# Seventeen side-chain puzzles? No: one nanobody, one target, and the chemistry between them# Reading a nanobody's contacts with CutA

The target is the divalent-cation tolerance protein CutA from a Chloroflexaceae bacterium.

Target sequence: MNGEAPYLVVQVSAGDSEAAWAIAQTSVARKLAACAQVFPIRSCYEWEGKVVQDDEYLVLLKTRAEAYDRLAACIRELHRYEVPEVIALPIVRGSDSYLRWVDEVVGGGEPQSQP

Starting nanobody (VHH), numbered straight along the chain: QVQLQESGGGLVQAGESLRLSCAASGGTSSLKMMGWFRQAPGKEREFVASIILEIGFTYAMDFVKGRFTISRDNSKNTLYLQMNSLKPEDTAVYYCAASSGLVGLSKPENVDYWGQGTQVTVSS

Here is the predicted structure of the unmutated complex.
Amino acid sequence: MNGEAPYLVVQVSAGDSEAAWAIAQTSVARKLAACAQVFPIRSCYEWEGKVVQDDEYLVLLKTRAEAYDRLAACIRELHRYEVPEVIALPIVRGSDSYLRWVDEVVGGGEPQSQP
Amino acid sequence: QVQLQESGGGLVQAGESLRLSCAASGGTSSLKMMGWFRQAPGKEREFVASIILEIGFTYAMDFVKGRFTISRDNSKNTLYLQMNSLKPEDTAVYYCAASSGLVGLSKPENVDYWGQGTQVTVSS
Repeated sequence: MNGEAPYLVVQVSAGDSEAAWAIAQTSVARKLAACAQVFPIRSCYEWEGKVVQDDEYLVLLKTRAEAYDRLAACIRELHRYEVPEVIALPIVRGSDSYLRWVDEVVGGGEPQSQP
Repeated sequence: QVQLQESGGGLVQAGESLRLSCAASGGTSSLKMMGWFRQAPGKEREFVASIILEIGFTYAMDFVKGRFTISRDNSKNTLYLQMNSLKPEDTAVYYCAASSGLVGLSKPENVDYWGQGTQVTVSS
């Protein structure tokens, strides 16, 4: 009974602000995400046997599940696999008007479905 | 084989403006990013600003934000850096940079092509 969520937040980390904004702007310009949010983070992880801390940026991209593969390919083009990970989180609920807007931007779907 | 040729450097007084140009030639259709770096005497090469060629999005570092503007001539494969309100600490060799990937140029290891540089000297 588990269906895929039709909408996703795709989470991407980037090592600097220019890279983060390149991901955000390109994804939105190509209509692979309706919205991108960028904010600074601090990351903690194991590297070469030690726990390290880095300053990074997180990009949150609001999109449709059907666009994930294209969005991931776009992100890979931008990072060449040097960025740690791309993960997707299901949007289990959202306001109807916001999700309709995501449909219009990303899916090119039924425009004007709600007058 | 992409080639980048900078021009427009020179000696100016503090507070004045200068516009750098970078002409790109060769296989430029493969380029995705262009930008500017600078290197002051005794310092590491420092990222200044970049542009995503497909969409025209520009990014500039905080130390030049509001004073420097990166742009391009749509018809001529020419990148510009308009430098206003110049300060003596802006004195450096300025390098044009380009990449065939949509990678961040703020990391110099991501730059595929470098120009030879143009000197900008700002006197007080």

Every structure and binding effect described here was computed, not measured.

## Trial 1: Phe57Trp and Pro108Arg

The template, meaning the best design so far, is here the starting nanobody. Phe57, in CDR2, packs against the target's Trp21 and Gln25. Pro108, in CDR3, has no steady contact with the target. The substitutions are Phe57Trp and Pro108Arg.

Characterise the predicted binding outcome of this pair.

Prediction: Improved binding. Trp57 packs against the same two target residues, and Arg108 still finds no steady partner. The larger aromatic ring of Trp57 may cover Trp21 and Gln25 more fully, but the contacts don't settle the matter, and the two substitutions came together. Both carry forward into the template.

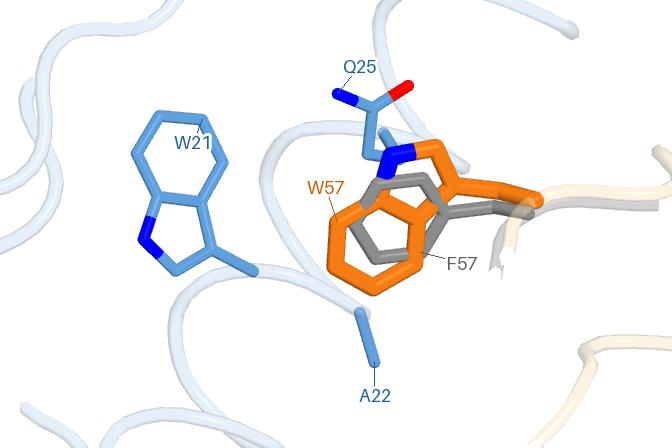
Close-up of Phe57Trp beside the target's Trp21, Ala22 and Gln25, with the old side chain gray, the new one orange and the target's residues blue. In every panel, a dashed line is a polar contact in that particular model; the description keeps to bonds found in a majority of the models.

## Trial 2: Lys32Arg, Ser50Arg, Ser99Gly and Ser106Lys

Lys32, in CDR1, forms a salt bridge with the target's Glu77. Ser50, in CDR2, hydrogen-bonds to Glu18. In CDR3, Ser99 hydrogen-bonds to Arg80, while Ser106 packs on Glu18 and hydrogen-bonds to both Asp16 and Glu18, partly through its own backbone. The substitutions are Lys32Arg, Ser50Arg, Ser99Gly and Ser106Lys.

After these four, is the binder predicted to bind the target more or less avidly?

Prediction: Much less avidly, it seems. The model settles on no dependable pose, so there are no new contacts to read. Positive charge should suit acidic Asp16 and Glu18, so the sheer size of Arg50 and Lys106, each replacing a small serine, may be the trouble. The template stays as it was.

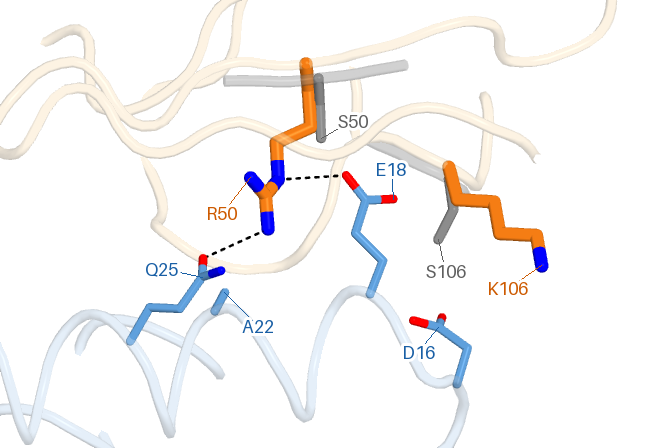
Close-up of Ser106Lys and Ser50Arg beside the target's Asp16, Glu18, Ala22 and Gln25.

## Trial 3: Ser50Thr and Leu102Glu

Ser50 again starts with its hydrogen bond to the target's Glu18. Leu102, in CDR3, packs on Glu77 and Leu78. The substitutions are Ser50Thr and Leu102Glu.

True or false: this variant is predicted to bind the target less tightly than the template does.

Prediction: True, and by a wide margin. Again no trustworthy pose emerges. Glu102 probably suits its surroundings badly, since it brings a negative charge close to the target's own negative Glu77. Ser50Thr may contribute too. Neither substitution is kept.

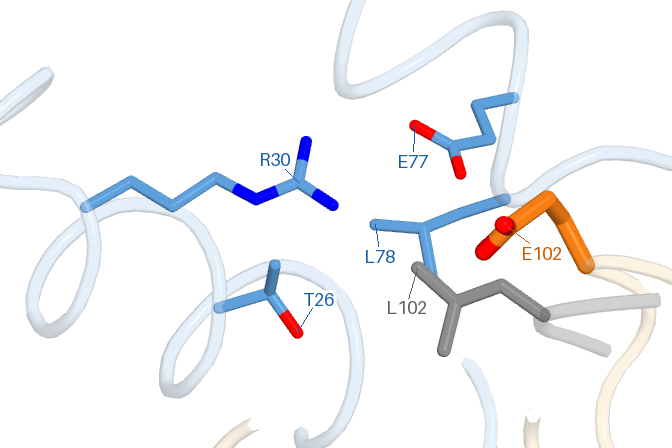
Close-up of Leu102Glu, laid onto the earlier design's pose, beside the target's Thr26, Arg30, Glu77 and Leu78.

## Trial 4: Gly104Thr and Leu105Val

These CDR3 neighbors both lie near the target's Glu18. Gly104 only grazes it, while Leu105 makes a hydrogen bond to it through its backbone. The substitutions are Gly104Thr and Leu105Val.

Characterise the predicted binding outcome of this pair.

Prediction: Impaired binding. Thr104 gains packing on Glu18 and Ala19, but Val105 loses the backbone hydrogen bond and now merely brushes Glu18. Elsewhere, the binder's Tyr59 no longer packs on Ser17. The likely reading is that the extra packing doesn't repay those losses. The template is unchanged.

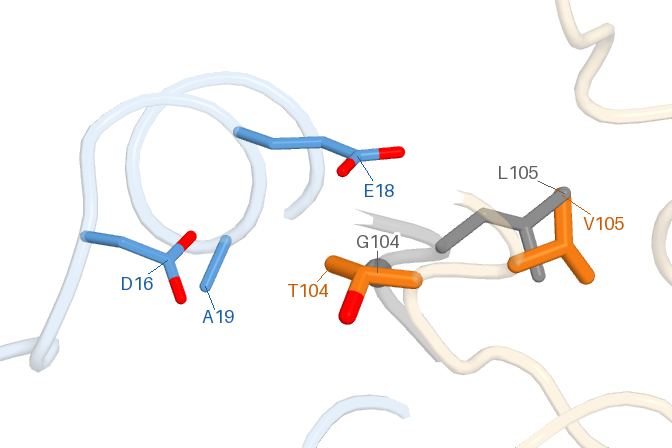
Close-up of Gly104Thr and Leu105Val beside the target's Asp16, Glu18 and Ala19.

## Trial 5: Ile55Thr and Ser106Thr

Ile55, in CDR2, packs on the target's Gln25 and Ala29. Ser106, in CDR3, has its hydrogen bonds to Asp16 and Glu18 and its packing on Glu18. The substitutions are Ile55Thr and Ser106Thr.

After this pair, is the binder predicted to bind the target more or less avidly?

Prediction: Far less avidly, it seems. The binder has no reliably modelled placement. Thr55 is more polar than isoleucine, which may weaken the greasy contact with Ala29. The trial can't separate that from any effect of Thr106. The template holds.

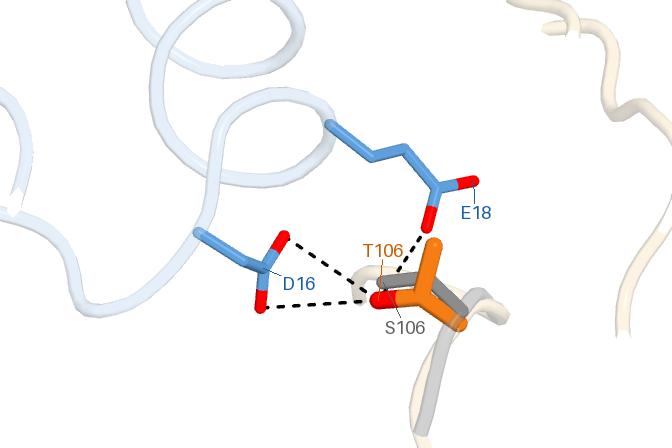
Close-up of Ser106Thr beside the target's Asp16 and Glu18.

## Trial 6: Trp57Ala and Tyr59Asn

Both positions are in CDR2. Trp57, now part of the template, packs on the target's Trp21 and Gln25. Tyr59 hydrogen-bonds to Ser17 and packs on Ser17 and Glu18. The substitutions are Trp57Ala and Tyr59Asn.

True or false: this variant is predicted to bind the target less tightly than the template does.

Prediction: True, it binds much less tightly. The predicted complex loses its definition, leaving no contacts to compare. Two aromatic rings disappear at once, so a loss of packing surface is the probable cause, though the share owed to each is unknown. Both are dropped.

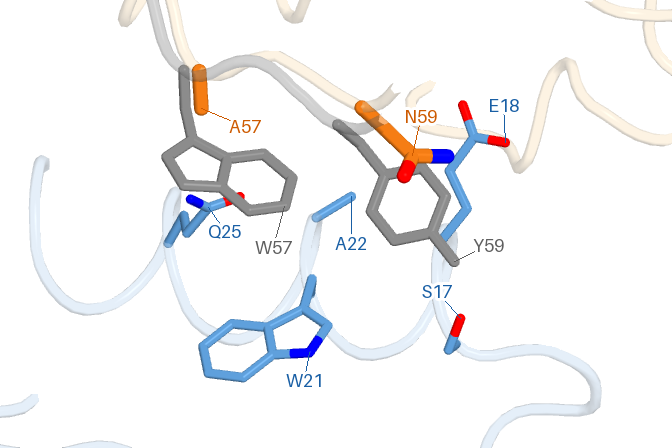
Close-up of Trp57Ala and Tyr59Asn beside the target's Ser17, Glu18, Trp21, Ala22 and Gln25.

## Trial 7: Leu102Tyr, Gly104Gln, Leu105Ser and Lys107Tyr

All four positions are in CDR3. Leu102 packs on the target's Glu77 and Leu78, Gly104 grazes Glu18, Leu105 holds Glu18 by a backbone hydrogen bond, and Lys107 lightly touches Asp16. The substitutions are Leu102Tyr, Gly104Gln, Leu105Ser and Lys107Tyr.

Characterise the predicted binding outcome of this set.

Prediction: Severely impaired binding. No arrangement of the two proteins is predicted with confidence. One possible contributor is Tyr107, which gives up a positive charge near negative Asp16, but four changes at once leave the cause open. The template stands.

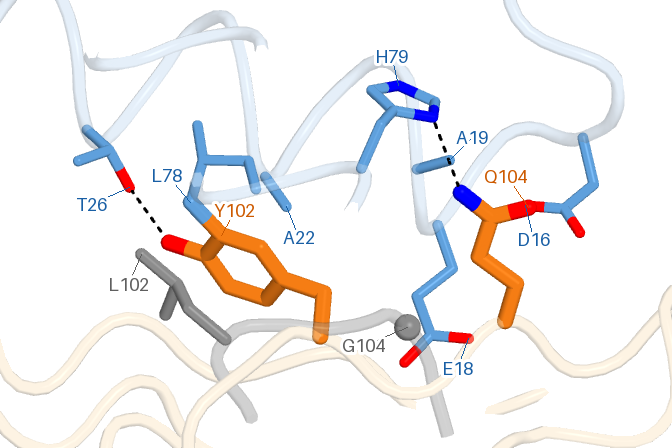
Close-up of Leu102Tyr and Gly104Gln beside the target's Asp16, Glu18, Ala19, Ala22, Thr26, Leu78 and His79.

## Trial 8: Gly101Asn, Val103Ala, Gly104Asp and Asp112Ser

This set is also in CDR3, and three of its positions meet the target's Arg80: Gly101 grazes it, Val103 packs on it, and Asp112 forms a salt bridge with it. Gly104 grazes Glu18. The substitutions are Gly101Asn, Val103Ala, Gly104Asp and Asp112Ser.

After these four, is the binder predicted to bind the target more or less avidly?

Prediction: Much less avidly, it seems. The model can't place the variant securely. Ser112 has no charge with which to pair with Arg80, a plausible part of the loss, though not one this trial isolates. Nothing carries forward.

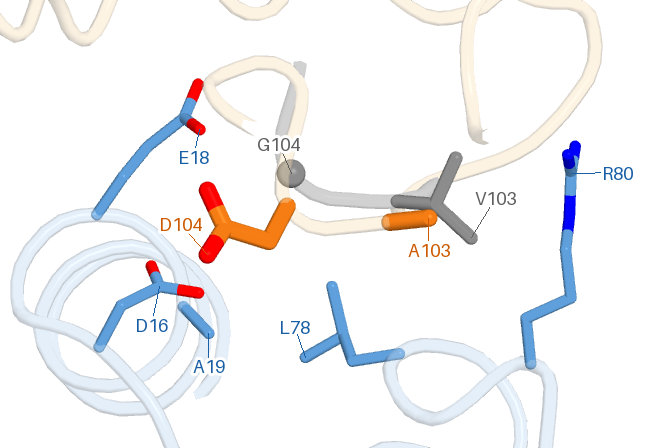
Close-up of Val103Ala and Gly104Asp, laid onto the earlier design's pose, beside the target's Asp16, Glu18, Ala19, Leu78 and Arg80.

## Trial 9: Ile55Asn, Tyr59Thr, Gly101Tyr and Leu102Trp

In CDR2, Ile55 packs on the target's Gln25 and Ala29, and Tyr59 bonds to Ser17 and packs on Ser17 and Glu18. In CDR3, Gly101 skims Arg80 and Leu102 packs on Glu77 and Leu78. The substitutions are Ile55Asn, Tyr59Thr, Gly101Tyr and Leu102Trp.

True or false: this variant is predicted to bind the target less tightly than the template does.

Prediction: True, with a large drop. No binding pose can be trusted. Asn55 puts a polar group where a greasy one had packed against Ala29, which may hurt, but the other three changes could matter as much. The template remains.

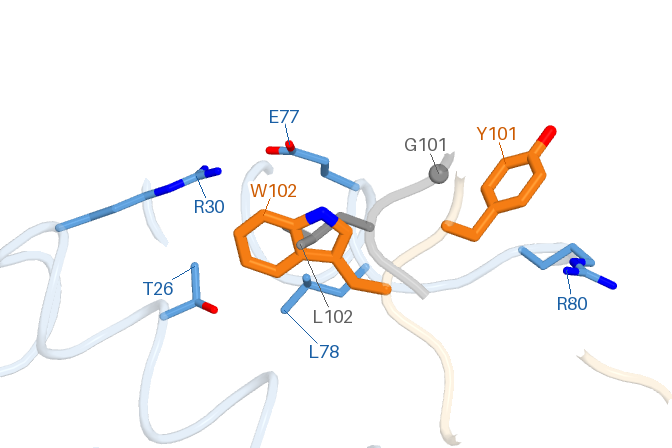
Close-up of Leu102Trp and Gly101Tyr beside the target's Thr26, Arg30, Glu77, Leu78 and Arg80.

## Trial 10: Ser99Lys and Ser106Thr

Ser99, in CDR3, hydrogen-bonds to the target's Arg80. Ser106, farther along the same loop, bonds to Asp16 and Glu18. The substitutions are Ser99Lys and Ser106Thr.

Characterise the predicted binding outcome of this pair.

Prediction: Strongly impaired binding. The interface can't be modelled with any certainty. Lys99 would bring a positive charge toward positive Arg80, a likely source of repulsion. Thr106 is again part of a losing pair, and again not alone. The template is kept.

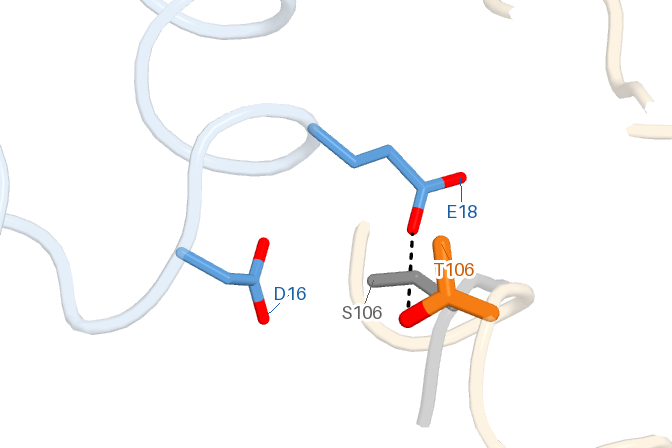
Close-up of Ser106Thr beside the target's Asp16 and Glu18.

## Trial 11: Trp57Phe and Leu105Phe

Trp57, in CDR2, packs on the target's Trp21 and Gln25. Leu105, in CDR3, makes its backbone hydrogen bond to Glu18. The substitutions are Trp57Phe and Leu105Phe.

After this pair, is the binder predicted to bind the target more or less avidly?

Prediction: Less avidly, it seems. Phe57 keeps both packing partners, but Phe105 only skims Glu18, without the backbone bond. Nearby, Leu102 loses its packing on Glu77 and Ser106 a hydrogen bond to Glu18. The bulkier ring at 105 may disturb this stretch of CDR3. The template doesn't change.

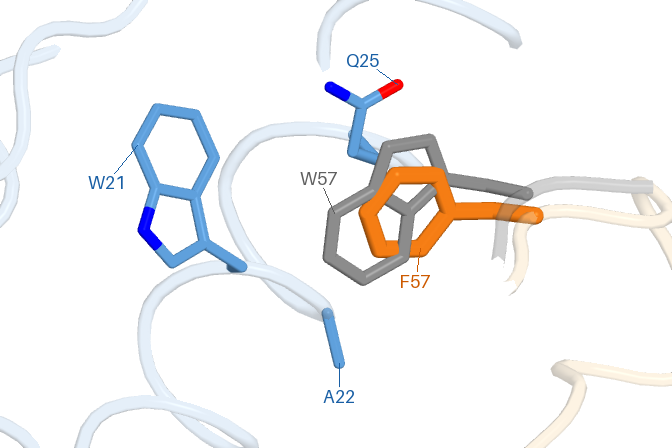
Close-up of Trp57Phe beside the target's Trp21, Ala22 and Gln25.

## Trial 12: Trp57Phe, Tyr59Phe, Leu102Phe and Asn110Arg

Trp57 and Tyr59, in CDR2, have their usual contacts: Trp21 and Gln25 for the first, Ser17 and Glu18 for the second. In CDR3, Leu102 packs on the target's Glu77 and Leu78, and Asn110 hydrogen-bonds to Arg80 through its backbone. The substitutions are Trp57Phe, Tyr59Phe, Leu102Phe and Asn110Arg.

True or false: this variant is predicted to bind the target less tightly than the template does.

Prediction: True, it binds less tightly. The three phenylalanines keep the old packing, and Arg110 gains salt bridges with Asp16 and Glu82. However, the backbone bond from 110 is gone, as is Lys32's salt bridge with Glu77. Phe59, lacking a hydroxyl, also can't keep tyrosine's hydrogen bond to Ser17, which may add to the cost. The set is discarded.

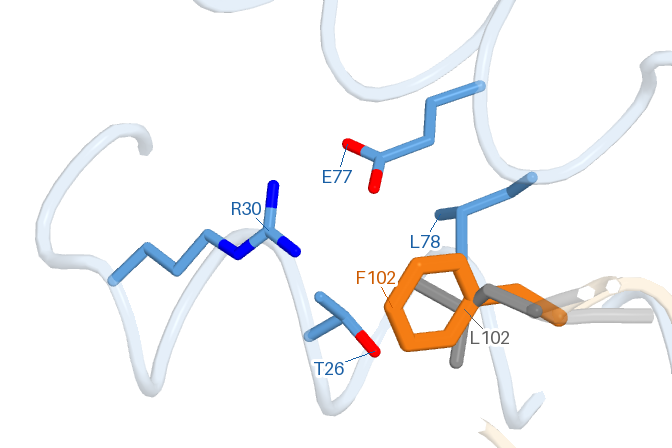
Close-up of Leu102Phe beside the target's Thr26, Arg30, Glu77 and Leu78.

## Trial 13: Lys32Gly, Ser100Ala, Val103Trp and Glu109Arg

Lys32, in CDR1, forms a salt bridge with the target's Glu77. In CDR3, Val103 packs on Arg80, while Ser100 and Glu109 have no steady contact. The substitutions are Lys32Gly, Ser100Ala, Val103Trp and Glu109Arg.

Characterise the predicted binding outcome of this set.

Prediction: Improved binding. Gly32 gives up the salt bridge and Ala100 still touches nothing steadily, but Trp103 packs on both His79 and Arg80. Arg109 packs on Tyr81, forms a salt bridge with Glu82 and makes a backbone hydrogen bond to Arg80. The new contacts probably outweigh the lost one, with opposite charges favoring Arg109 beside Glu82. All four join the template.

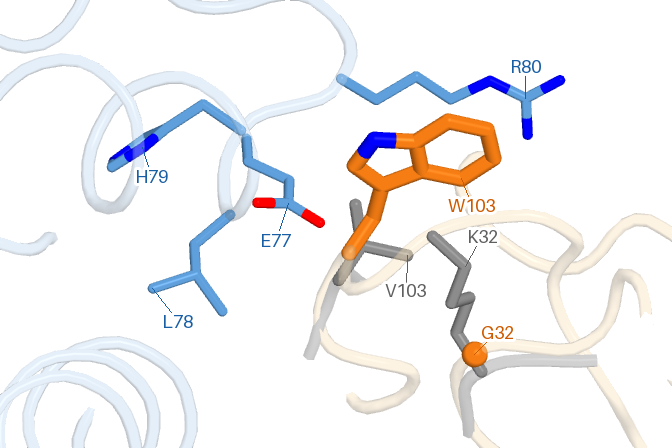
Close-up of Val103Trp and Lys32Gly beside the target's Glu77, Leu78, His79 and Arg80.

## Trial 14: Leu105Tyr and Arg109Tyr

Leu105 has its backbone hydrogen bond to the target's Glu18. Arg109, newly in the template, contacts Arg80, Tyr81 and Glu82. Both are in CDR3. The substitutions are Leu105Tyr and Arg109Tyr.

After this pair, is the binder predicted to bind the target more or less avidly?

Prediction: Far less avidly, it seems. The predicted pose falls apart. Tyr109 has no positive charge to pair with Glu82, which may explain part of the drop; Tyr105 may account for some as well. The template is retained.

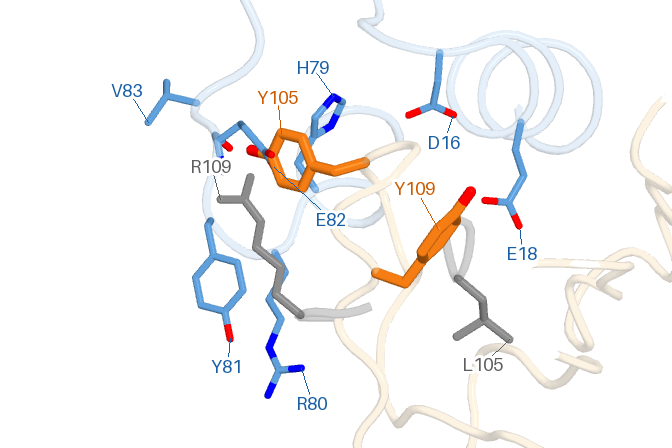
Close-up of Leu105Tyr and Arg109Tyr, laid onto the earlier design's pose, beside the target's Asp16, Glu18, His79, Arg80, Tyr81, Glu82 and Val83.

## Trial 15: Glu54Asp and Arg109Glu

Glu54, in CDR2, forms a salt bridge with the target's Arg30. Arg109, in CDR3, has its salt bridge with Glu82, its packing on Tyr81 and its backbone bond to Arg80. The substitutions are Glu54Asp and Arg109Glu, the second restoring the starting residue.

True or false: this variant is predicted to bind the target less tightly than the template does.

Prediction: True, it binds less tightly. Asp54, one carbon shorter, only grazes Arg30. Glu109 still packs on Tyr81 but loses its other contacts, probably because its negative charge now faces negative Glu82. Both are rejected.

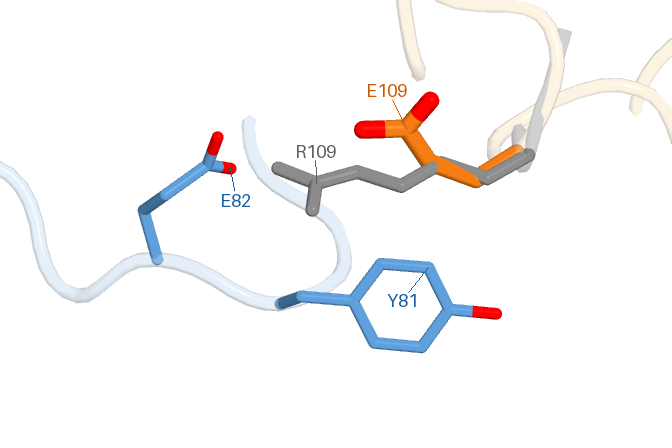
Close-up of Arg109Glu beside the target's Tyr81 and Glu82.

## Trial 16: Leu102Ala and Arg109Ile

Both positions are in CDR3. Leu102 packs on the target's Glu77 and Leu78, and Arg109 makes the contacts with Arg80, Tyr81 and Glu82 described above. The substitutions are Leu102Ala and Arg109Ile.

Characterise the predicted binding outcome of this pair.

Prediction: Badly impaired binding. The model offers no pose worth reading. Ala102 is probably too small to cover Leu78 as leucine does, while Ile109 also lacks arginine's charge, so the blame can't be divided. The template stays put.

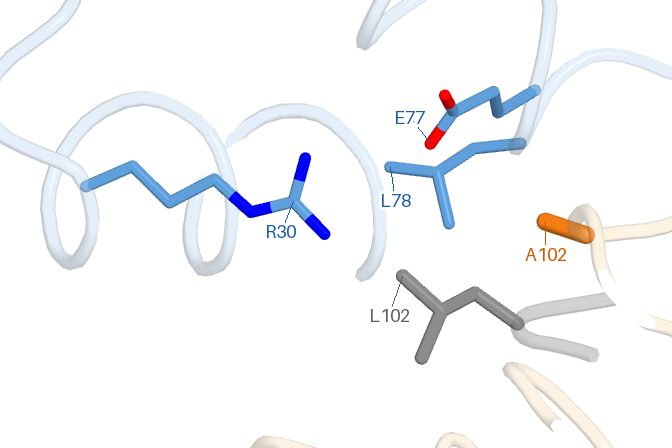
Close-up of Leu102Ala beside the target's Arg30, Glu77 and Leu78.

## Trial 17: Met33Asn and Ile52Leu

Met33, in CDR1, just touches the target's Glu18. Ile52, in CDR2, packs on Ala22. The substitutions are Met33Asn and Ile52Leu.

After this pair, is the binder predicted to bind the target more or less avidly?

Prediction: More avidly, it seems. The contacts don't explain why. Asn33 has no steady partner, and Leu52 only grazes Thr26 and Leu78. Trp57 gains packing on Glu18, but Phe47 (framework) and Ser50 lose their contacts with Glu18, and Tyr59 its packing on Ser17. Both substitutions enter the template.

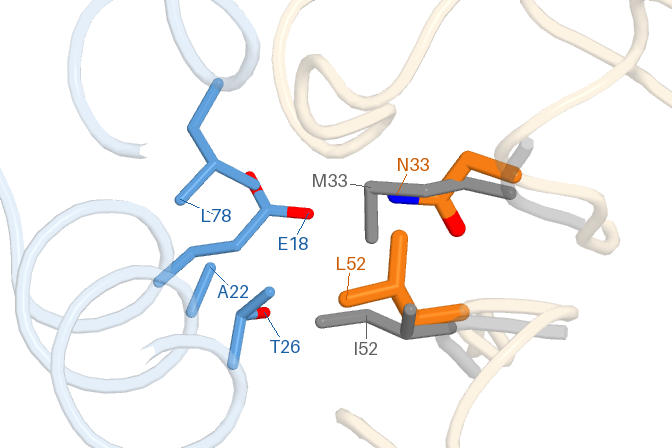
Close-up of Ile52Leu and Met33Asn beside the target's Glu18, Ala22, Thr26 and Leu78.

## The overall best

The design from trial 17 is the overall best, predicted to bind far better than the starting nanobody, with a confidently modelled interface.

Final sequence: QVQLQESGGGLVQAGESLRLSCAASGGTSSLGNMGWFRQAPGKEREFVASILLEIGWTYAMDFVKGRFTISRDNSKNTLYLQMNSLKPEDTAVYYCAASAGLWGLSKRRNVDYWGQGTQVTVSS

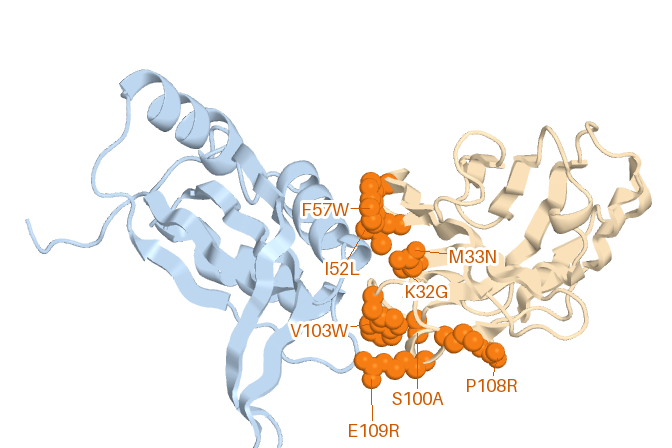
The whole final complex, with the target pale blue, the binder pale orange and the side chains that differ from the start shown as orange spheres.

## What this target wants from a binder

No substitution was tried alone, so these lessons are what the predictions favor, not proven rules.

On the CDR2 side, they favor a broad aromatic at 57 against the target's Trp21 and Gln25. Phenylalanine keeps that packing but appears only in weaker sets than tryptophan. They also favor a greasy isoleucine at 55, tyrosine at 59, and glutamate at 54, long enough to pair with Arg30.

In CDR3, leucine at 102 suits Glu77 and Leu78; every replacement tried belonged to a losing set, whether smaller, larger or charged. Leucine at 105 and serine at 106 look similarly hard to replace, and both hold Glu18 through their backbones. Tryptophan at 103 sits well on His79 and Arg80.

Charge should be matched to the surface. The predictions favor arginine at 109 facing Glu82, aspartate at 112 facing Arg80, and lysine at 107 facing Asp16. The salt bridge from Lys32 to Glu77 seems dispensable, since the set that removed it still improved.

What to avoid, on this evidence, is negative charge near Glu77 or Glu82, polar replacements at 55, and extra bulk at 106. A new contact isn't enough in itself: Thr104 and Arg110 both gained some, in variants predicted to bind less well.